Interviewer: The target is the HTH araC/xylS-type domain of LumQ, a probable transcriptional regulator from Photobacterium leiognathi.

Its sequence is: VLIDNYIEQHLQKKISVAELSSVAFLAQSQFYALFKSQMGITPHQYVLRKRLDLAKQLIAERQKPLSQVAQLCGFSSQSSFSQAFRRLYGMSPTRYQFF

The starting minibinder is: MSVEEEIRALDEALRVQEDRLDDLDRVIGRYIAKIRRGGPGALSEEERRAYASAIKRAVEVEQIIYLLEVAIEELRQ

This is the structural model for those sequences.
Amino acid sequence: VLIDNYIEQHLQKKISVAELSSVAFLAQSQFYALFKSQMGITPHQYVLRKRLDLAKQLIAERQKPLSQVAQLCGFSSQSSFSQAFRRLYGMSPTRYQFF
Amino acid sequence: MSVEEEIRALDEALRVQEDRLDDLDRVIGRYIAKIRRGGPGALSEEERRAYASAIKRAVEVEQIIYLLEVAIEELRQ
């Protein structure tokens, strides 16, 4: 079964390369190289991207403060969330929530 | 030091490791692109060792990131 499904089901908690490689039945280095080759980005970057996609949906619903959105999406802090969000979407989550 | 100060220090360490992973990602990506253009033999023995070393280091950095994230979460509980 696909790693994508596993990541989506576990976005709210910390996910390790060891965990992902185990799901894929590969040694960690083999998993990492294959993942990077197929996806073009690292496992960490992929998980961050999925978390940010979820965060964008939650912000659009306008039901939760940004600190709670960050926590629900598995970010360690609102600062880390804001920086990652800006890096991927080009604007802060604060600005995004008003447009 | 306070819990908030500890969390800030761990957050800073996390950002350092994410920058390291970005650097490794670029190095690994160059080798992958070279293999795609020229096939498996495109890398010299020296390049193959550097590629394998970069992969191993990237896996180690990913583990450090995981442990930092776990530590921050435990402090927030």
């Amino acid at each position: 079964v696909l790693i994508d499904n596993y990541i989506e089901q576990h976005l709210q908690k910390k996910i390790s390369v060891a965990e992902l490689s185990s799901v894929a039945f590969l040694a960690q280095s083999q998993f990492y190289a294959l993942f990077k080759s197929q996806m073009g980005i690292t496992p960490h970057q992929y998980v961050l991207r999925k978390r940010l996609d979820l965060a964008k949906q939650l912000i659009a619903e306008r039901q939760k403060p940004l600190s709670q959105v960050a926590q629900l999406c598995g970010f360690s802090s609102q600062s880390s969330f804001s920086q990652a969000f800006r890096r991927l979407y080009g604007m802060s989550p604060t600005r995004y929530q008003f447009f | 030091m306070s819990v908030e100060e500890e969390i800030r220090a761990l957050d800073e360490a996390l950002r350092v490791q994410e920058d390291r992973l970005d650097d490794l990602d670029r190095v690994i990506g160059r080798y992958i692109a070279k293999i795609r253009r020229g096939g498996p033999g495109a890398l010299s023995e020296e390049e193959r060792r550097a590629y394998a070393s970069a992969i191993k280091r990237a896996v180690e950095v990913e583990q450090i990131i995981y442990l930092l994230e776990v530590a921050i979460e435990e402090l927030r509980q």

Designer: The structures and outcomes discussed here are all computed predictions, not measurements.

Interviewer: In which direction does predicted affinity move with the binder mutation R76Q?

Designer: Upward. On the binder's second helix, arginine and glutamine both hydrogen-bond to the backbone of target S76. The shorter, neutral side chain may hold that bond more easily, and elsewhere binder E62 gains a hydrogen bond to target Y32. This mutant becomes the parent sequence, the one to build on and compare against.

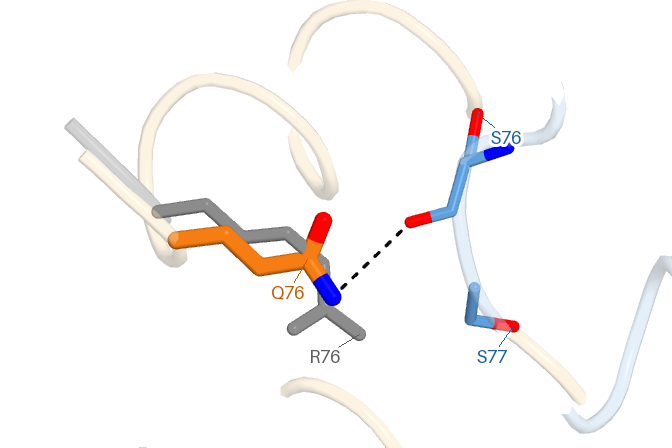
Binder R76Q near target S76 and S77, with the old side chain gray, the new one orange and target residues blue. Here and below, any dashes link polar atoms that lie close in one sampled model; the text goes by what most predictions agree on, which may be fewer bonds.

Interviewer: Would the I65V mutant be a stronger or a weaker candidate for binding?

Designer: Weaker, by prediction. Both side chains rest against target H44 from the second helix, but valine is a carbon smaller and may fit less snugly. Binder L21 also loses contact with target T42, and binder E62 loses its hydrogen bond to target Y32. I65 stays.

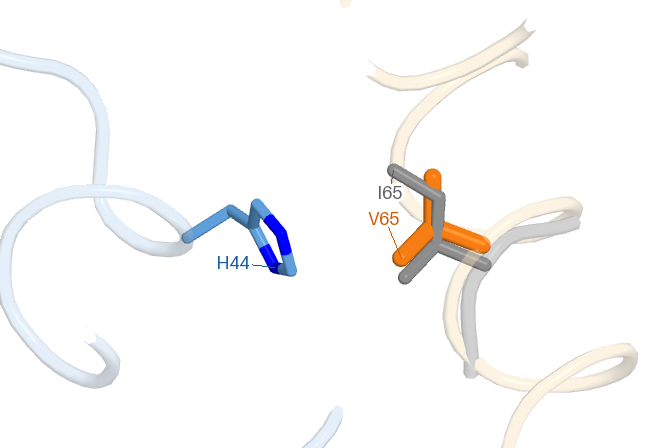
Binder I65V beside target H44.

Interviewer: Compare the E69N mutant with the parent sequence. Which is expected to bind more tightly?

Designer: The parent sequence, by a wide margin. Binder E69, on the second helix, lies against target K14, and its backbone hydrogen-bonds to target S76. With asparagine, the binder has no reliable placement on the target. Glutamate's length and negative charge probably suit the neighboring lysine, so it is kept.

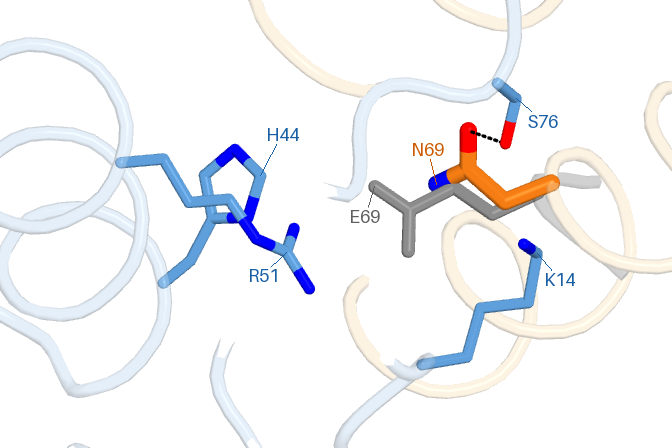
Binder E69N with target K14, H44, R51 and S76.

Interviewer: What does E73P do to affinity for the target?

Designer: It reduces the predicted affinity and is dropped. Binder E73 forms a salt bridge with target K14, whereas proline touches target S76 instead. The hydrogen bonds from binder E62 to target Y32 and from binder Q76 to target S76 also disappear. Proline lacks a backbone amide hydrogen, so it may distort the end of the second helix.

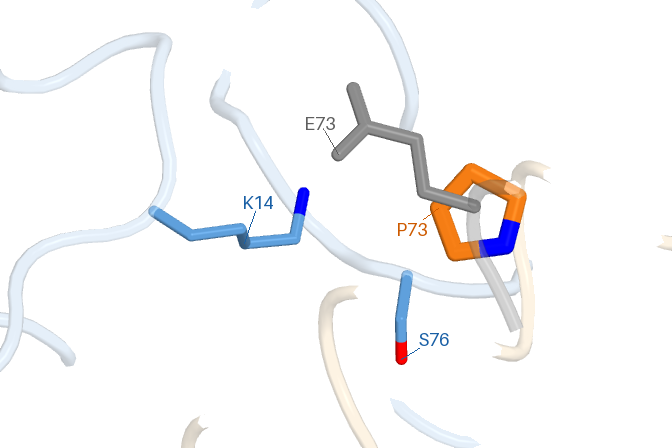
Binder E73P near target K14 and S76.

Interviewer: Tell me whether Y66H leaves binding better or worse than in the parent sequence.

Designer: Far worse, as modelled. Binder Y66 reaches from the second helix to the target loop of K14, I15 and S16, while the histidine mutant has no trustworthy bound arrangement. A smaller, more polar ring may cover that loop poorly. The tyrosine stays.

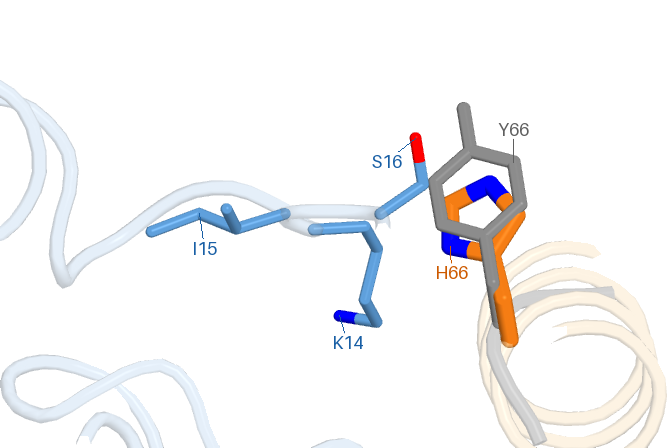
Binder Y66H alongside target K14, I15 and S16.

Interviewer: Is V59I favorable or unfavorable for binding?

Designer: Favorable, the prediction says. Binder V59, on the second helix, contacts target Q28 and Y32. Isoleucine keeps those and also reaches target V17 and S29, so its extra carbon appears to fill spare room. Binder R15 stops resting against target Q83, but the balance is positive, and V59I joins R76Q in the parent sequence.

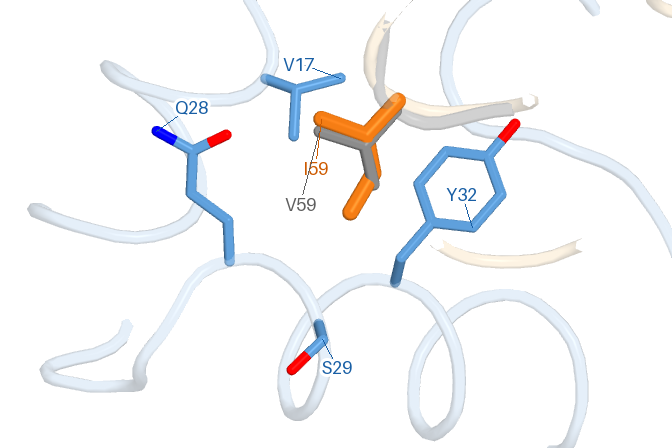
Binder V59I among target V17, Q28, S29 and Y32.

Interviewer: Which way does computed affinity move with E73Q?

Designer: Sharply downward. Glutamine has nearly the shape of binder E73 but lacks the charge for its salt bridge to target K14, and the mutant cannot be placed with confidence. Losing that charge is a possible cause, though there are no dependable new contacts to confirm it. E73 is retained.

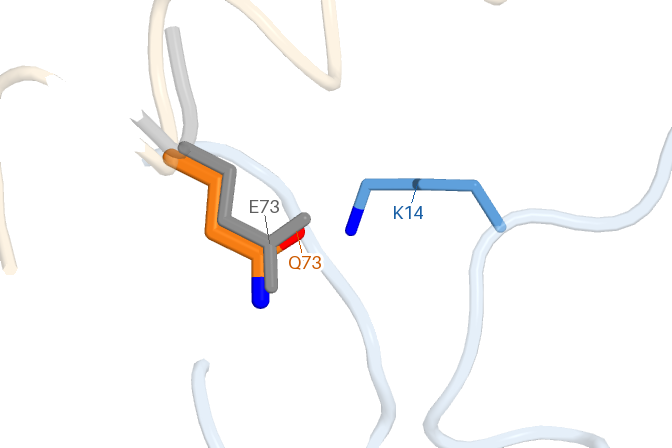
Binder E73Q beside target K14.

Interviewer: Would E69K make a stronger or a weaker candidate?

Designer: A much weaker one, according to the prediction, so it is set aside. Binder E69 lies along target K14, and with lysine there no convincing complex emerges. Repulsion between the lysines is plausible. Since neutral asparagine also fares badly, however, the loss of glutamate may be enough.

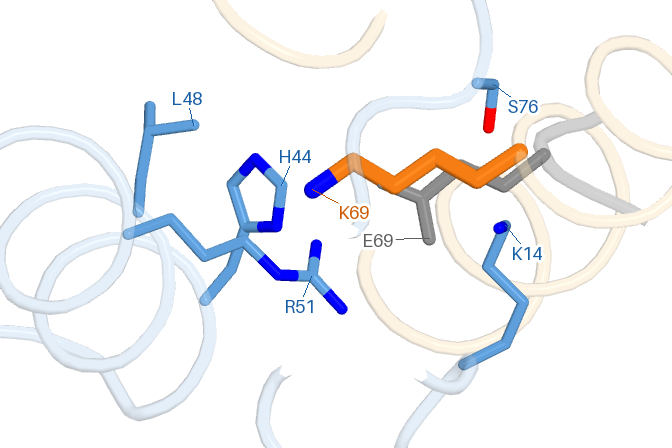
Binder E69K laid onto the parent sequence's pose, with target K14, H44, L48, R51 and S76.

Interviewer: Between the Y66E mutant and the parent sequence, which is predicted to bind more tightly?

Designer: The parent sequence, by far, and it stands. Glutamate removes the binder ring that covers target K14, I15 and S16, leaving the binding mode uncertain. An acid might seem attractive near a lysine, but this result and Y66H together suggest that the loop needs tyrosine's broad aromatic surface.

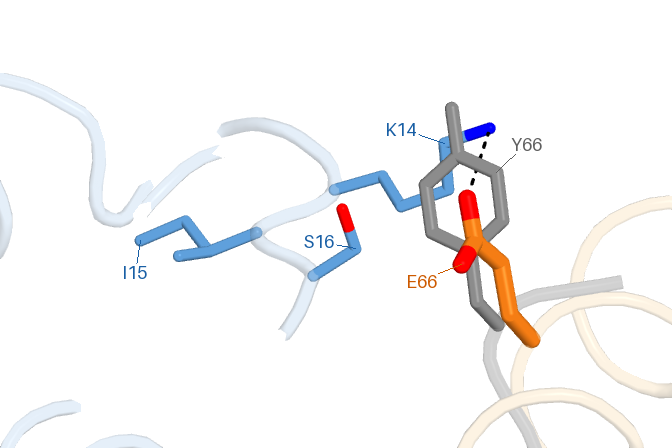
Binder Y66E with target K14, I15 and S16.

Interviewer: What does D11Q do to affinity?

Designer: It greatly reduces the modelled affinity. Binder D11, on the first helix, hydrogen-bonds to S77 in a target loop, and the glutamine mutant has no dependable position on the target. A short, charged acceptor may suit this serine-rich patch, although length and charge change together here. D11 stays.

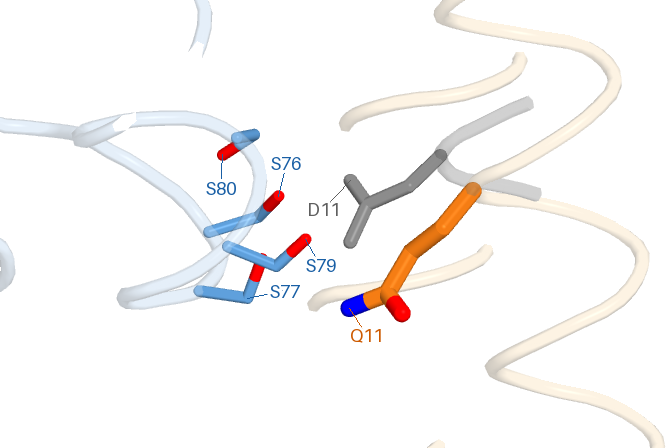
Binder D11Q near target S76, S77, S79 and S80.

Interviewer: Does I55V leave binding better or worse than in the parent sequence?

Designer: Far worse in the prediction, so I55 is kept. This second-helix isoleucine nestles against S29, Y32 and A33 on a target helix. With valine, the complex is too uncertain to interpret. A shorter side chain could leave a gap, but the contacts alone don't explain so large an effect.

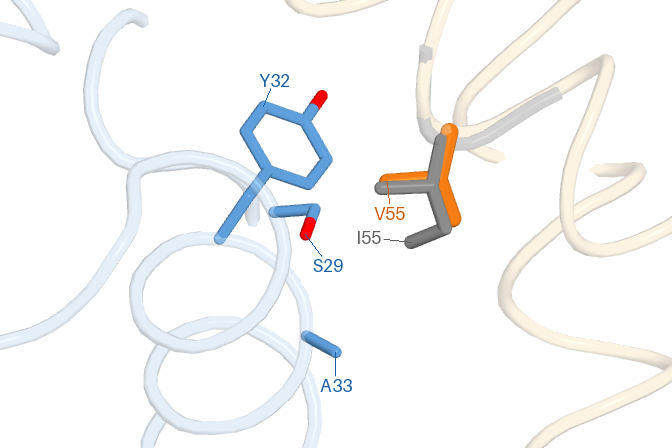
Binder I55V facing target S29, Y32 and A33.

Interviewer: State whether E62Q is favorable or unfavorable for binding.

Designer: It is predicted to be strongly unfavorable. Binder E62, on the second helix, sits among target V17, Y32, P43 and H44, hydrogen-bonding to that tyrosine and to the histidine's backbone. Glutamine yields no credible docked structure. It removes the charge and swaps an accepting oxygen for a donor group, which probably mismatches these partners. E62 remains.

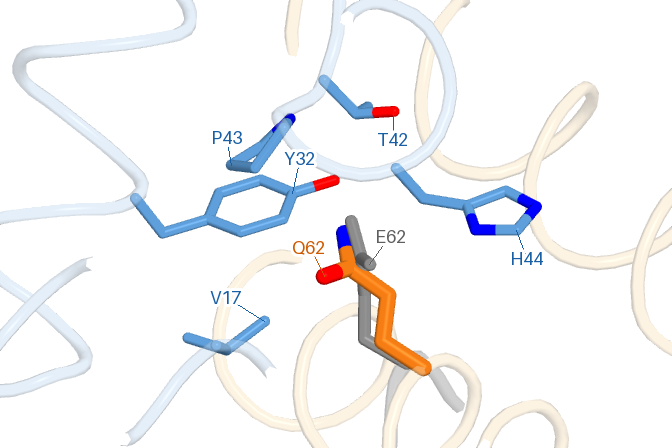
Binder E62Q among target V17, Y32, T42, P43 and H44.

Interviewer: Where does predicted affinity go with I59S?

Designer: Steeply downward. Binder I59 fits against target V17, Q28, S29 and Y32, while the small, polar serine leaves the binder's placement unresolved. With isoleucine ahead of valine and serine far behind isoleucine, this site appears to reward nonpolar bulk. I59 stays.

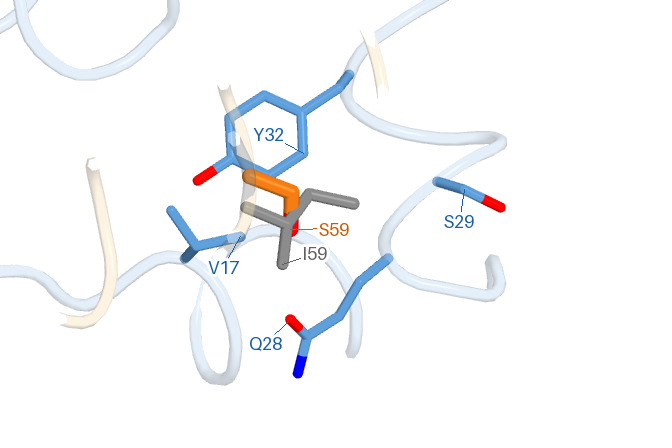
Binder I59S with target V17, Q28, S29 and Y32.

Interviewer: Would the I28M mutant be a stronger or a weaker candidate?

Designer: Stronger, it seems from the prediction. Binder I28, on the first helix, only grazes target Y32 and K36. Methionine settles against both, probably because its unbranched chain reaches farther. Elsewhere, binder R15 regains its contact with target Q83, and binder R36 loses a hydrogen bond to target S37. I28M is carried forward with R76Q and V59I.

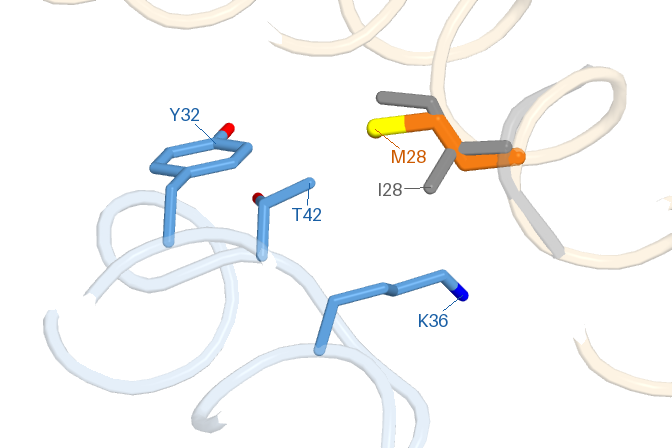
Binder I28M near target Y32, K36 and T42.

Interviewer: Compare D25S with that parent sequence. Which is expected to bind more tightly?

Designer: The parent sequence, by a long way. Binder D25, on the first helix, forms a salt bridge with target K36 and touches target T42. The serine mutant gives no reliable complex, plausibly because a short, neutral side chain cannot replace that charge pairing. D25 is kept.

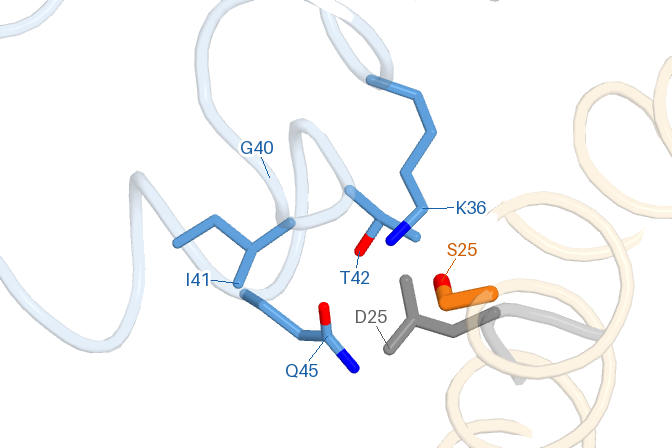
Binder D25S laid onto the parent sequence's pose, with target K36, G40, I41, T42 and Q45.

Interviewer: What does L21H do to affinity for the target?

Designer: It lowers the computed affinity severely. Binder L21, also on the first helix, leans on target T42 and H44, and with histidine the bound position is unclear. Those target residues are polar, but leucine probably uses their carbon surfaces, where a rigid, polar ring may fit badly. L21 stays.

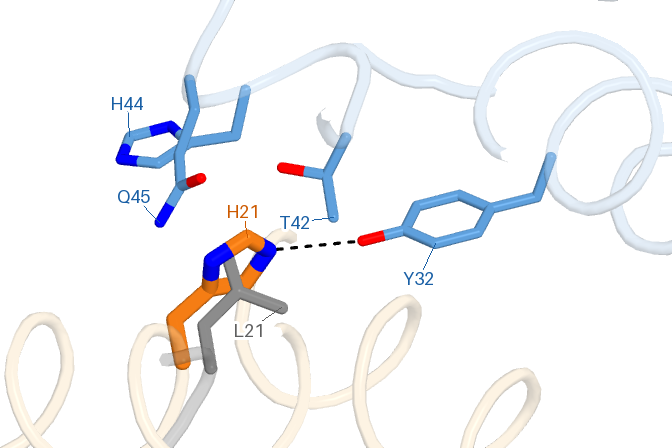
Binder L21H with target Y32, T42, H44 and Q45.

Interviewer: Tell me whether E73Q, now made in the parent sequence carrying M28, leaves binding better or worse.

Designer: Neither; predicted binding looks about equal, and the mutation is not adopted. The salt bridge from binder E73 to target K14 gives way to a glancing contact. The same mutation is very costly before I28M, so improved packing elsewhere may make the bridge dispensable, though the contacts don't establish that.

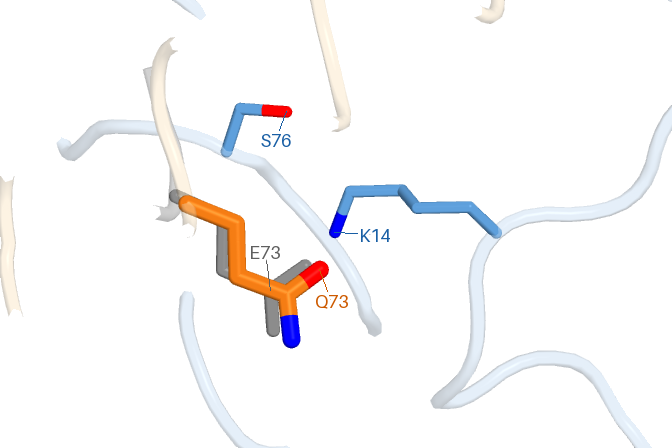
Binder E73Q near target K14 and S76.

Interviewer: Is V61T favorable or unfavorable?

Designer: Neither; it looks neutral in the prediction. Neither valine nor threonine at this second-helix position makes lasting contact with the target, which probably explains why a similarly shaped polar residue is tolerated. The parent sequence keeps V61.

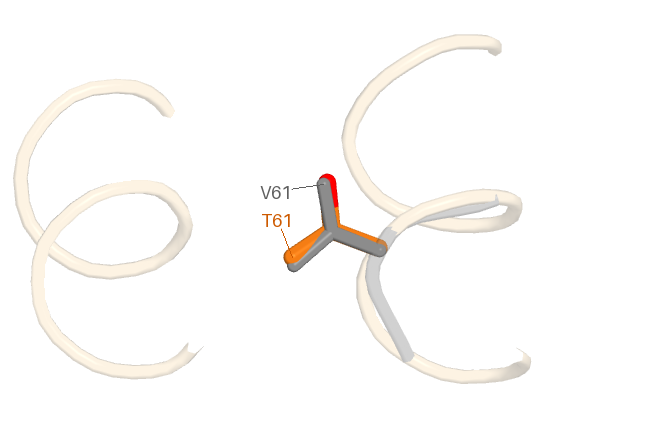
Binder V61T, with no target residue close enough to be drawn.

Interviewer: In which direction does modelled affinity move with E62D?

Designer: Far downward, so E62 stays. Aspartate keeps the charge but is a carbon shorter, and the mutant has no well-defined binding mode. It may fall short of target Y32 and the backbone of target H44, glutamate's hydrogen-bond partners. Taken with E62Q, this suggests that both reach and charge matter.

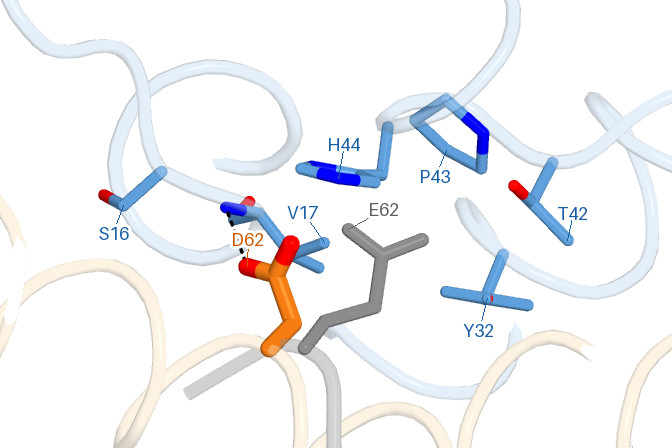
Binder E62D among target S16, V17, Y32, T42, P43 and H44.

Interviewer: Which design is best overall?

Designer: The one combining I28M, V59I and R76Q. It is predicted to bind far better than the starting design, with a confidently modelled interface.

Its sequence is: MSVEEEIRALDEALRVQEDRLDDLDRVMGRYIAKIRRGGPGALSEEERRAYASAIKRAIEVEQIIYLLEVAIEELQQ

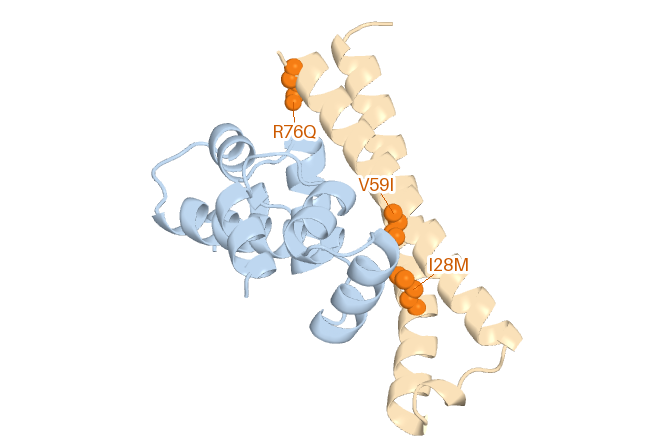
The whole final complex, with the target pale blue, the binder pale orange and the changed side chains M28, I59 and Q76 as orange spheres.

Interviewer: What does this target want from a binder?

Designer: The predictions favor nonpolar side chains with enough reach around target Y32, namely binder M28, I55 and I59. They also favor binder L21 and I65 against target H44, and the large ring of binder Y66 over the target loop from K14 to S16.

Around that packing, they favor well-placed acids: binder E62 for target Y32 and the H44 backbone, binder D25 for target K36, binder D11 for target S77 and S80, and binder E69 beside target K14. The charge on binder E73 matters in one background but not another. Glutamine is preferred to arginine at binder position 76, although it is not among the final design's steady contacts.

The predictions argue against shrinking the packing residues or making them polar, against neutralizing, shortening or reversing the key acids, and against proline at binder position 73. Even small changes such as I55V and E62D carry large predicted costs, while the packing gains come from side chains that reach a little farther toward the target.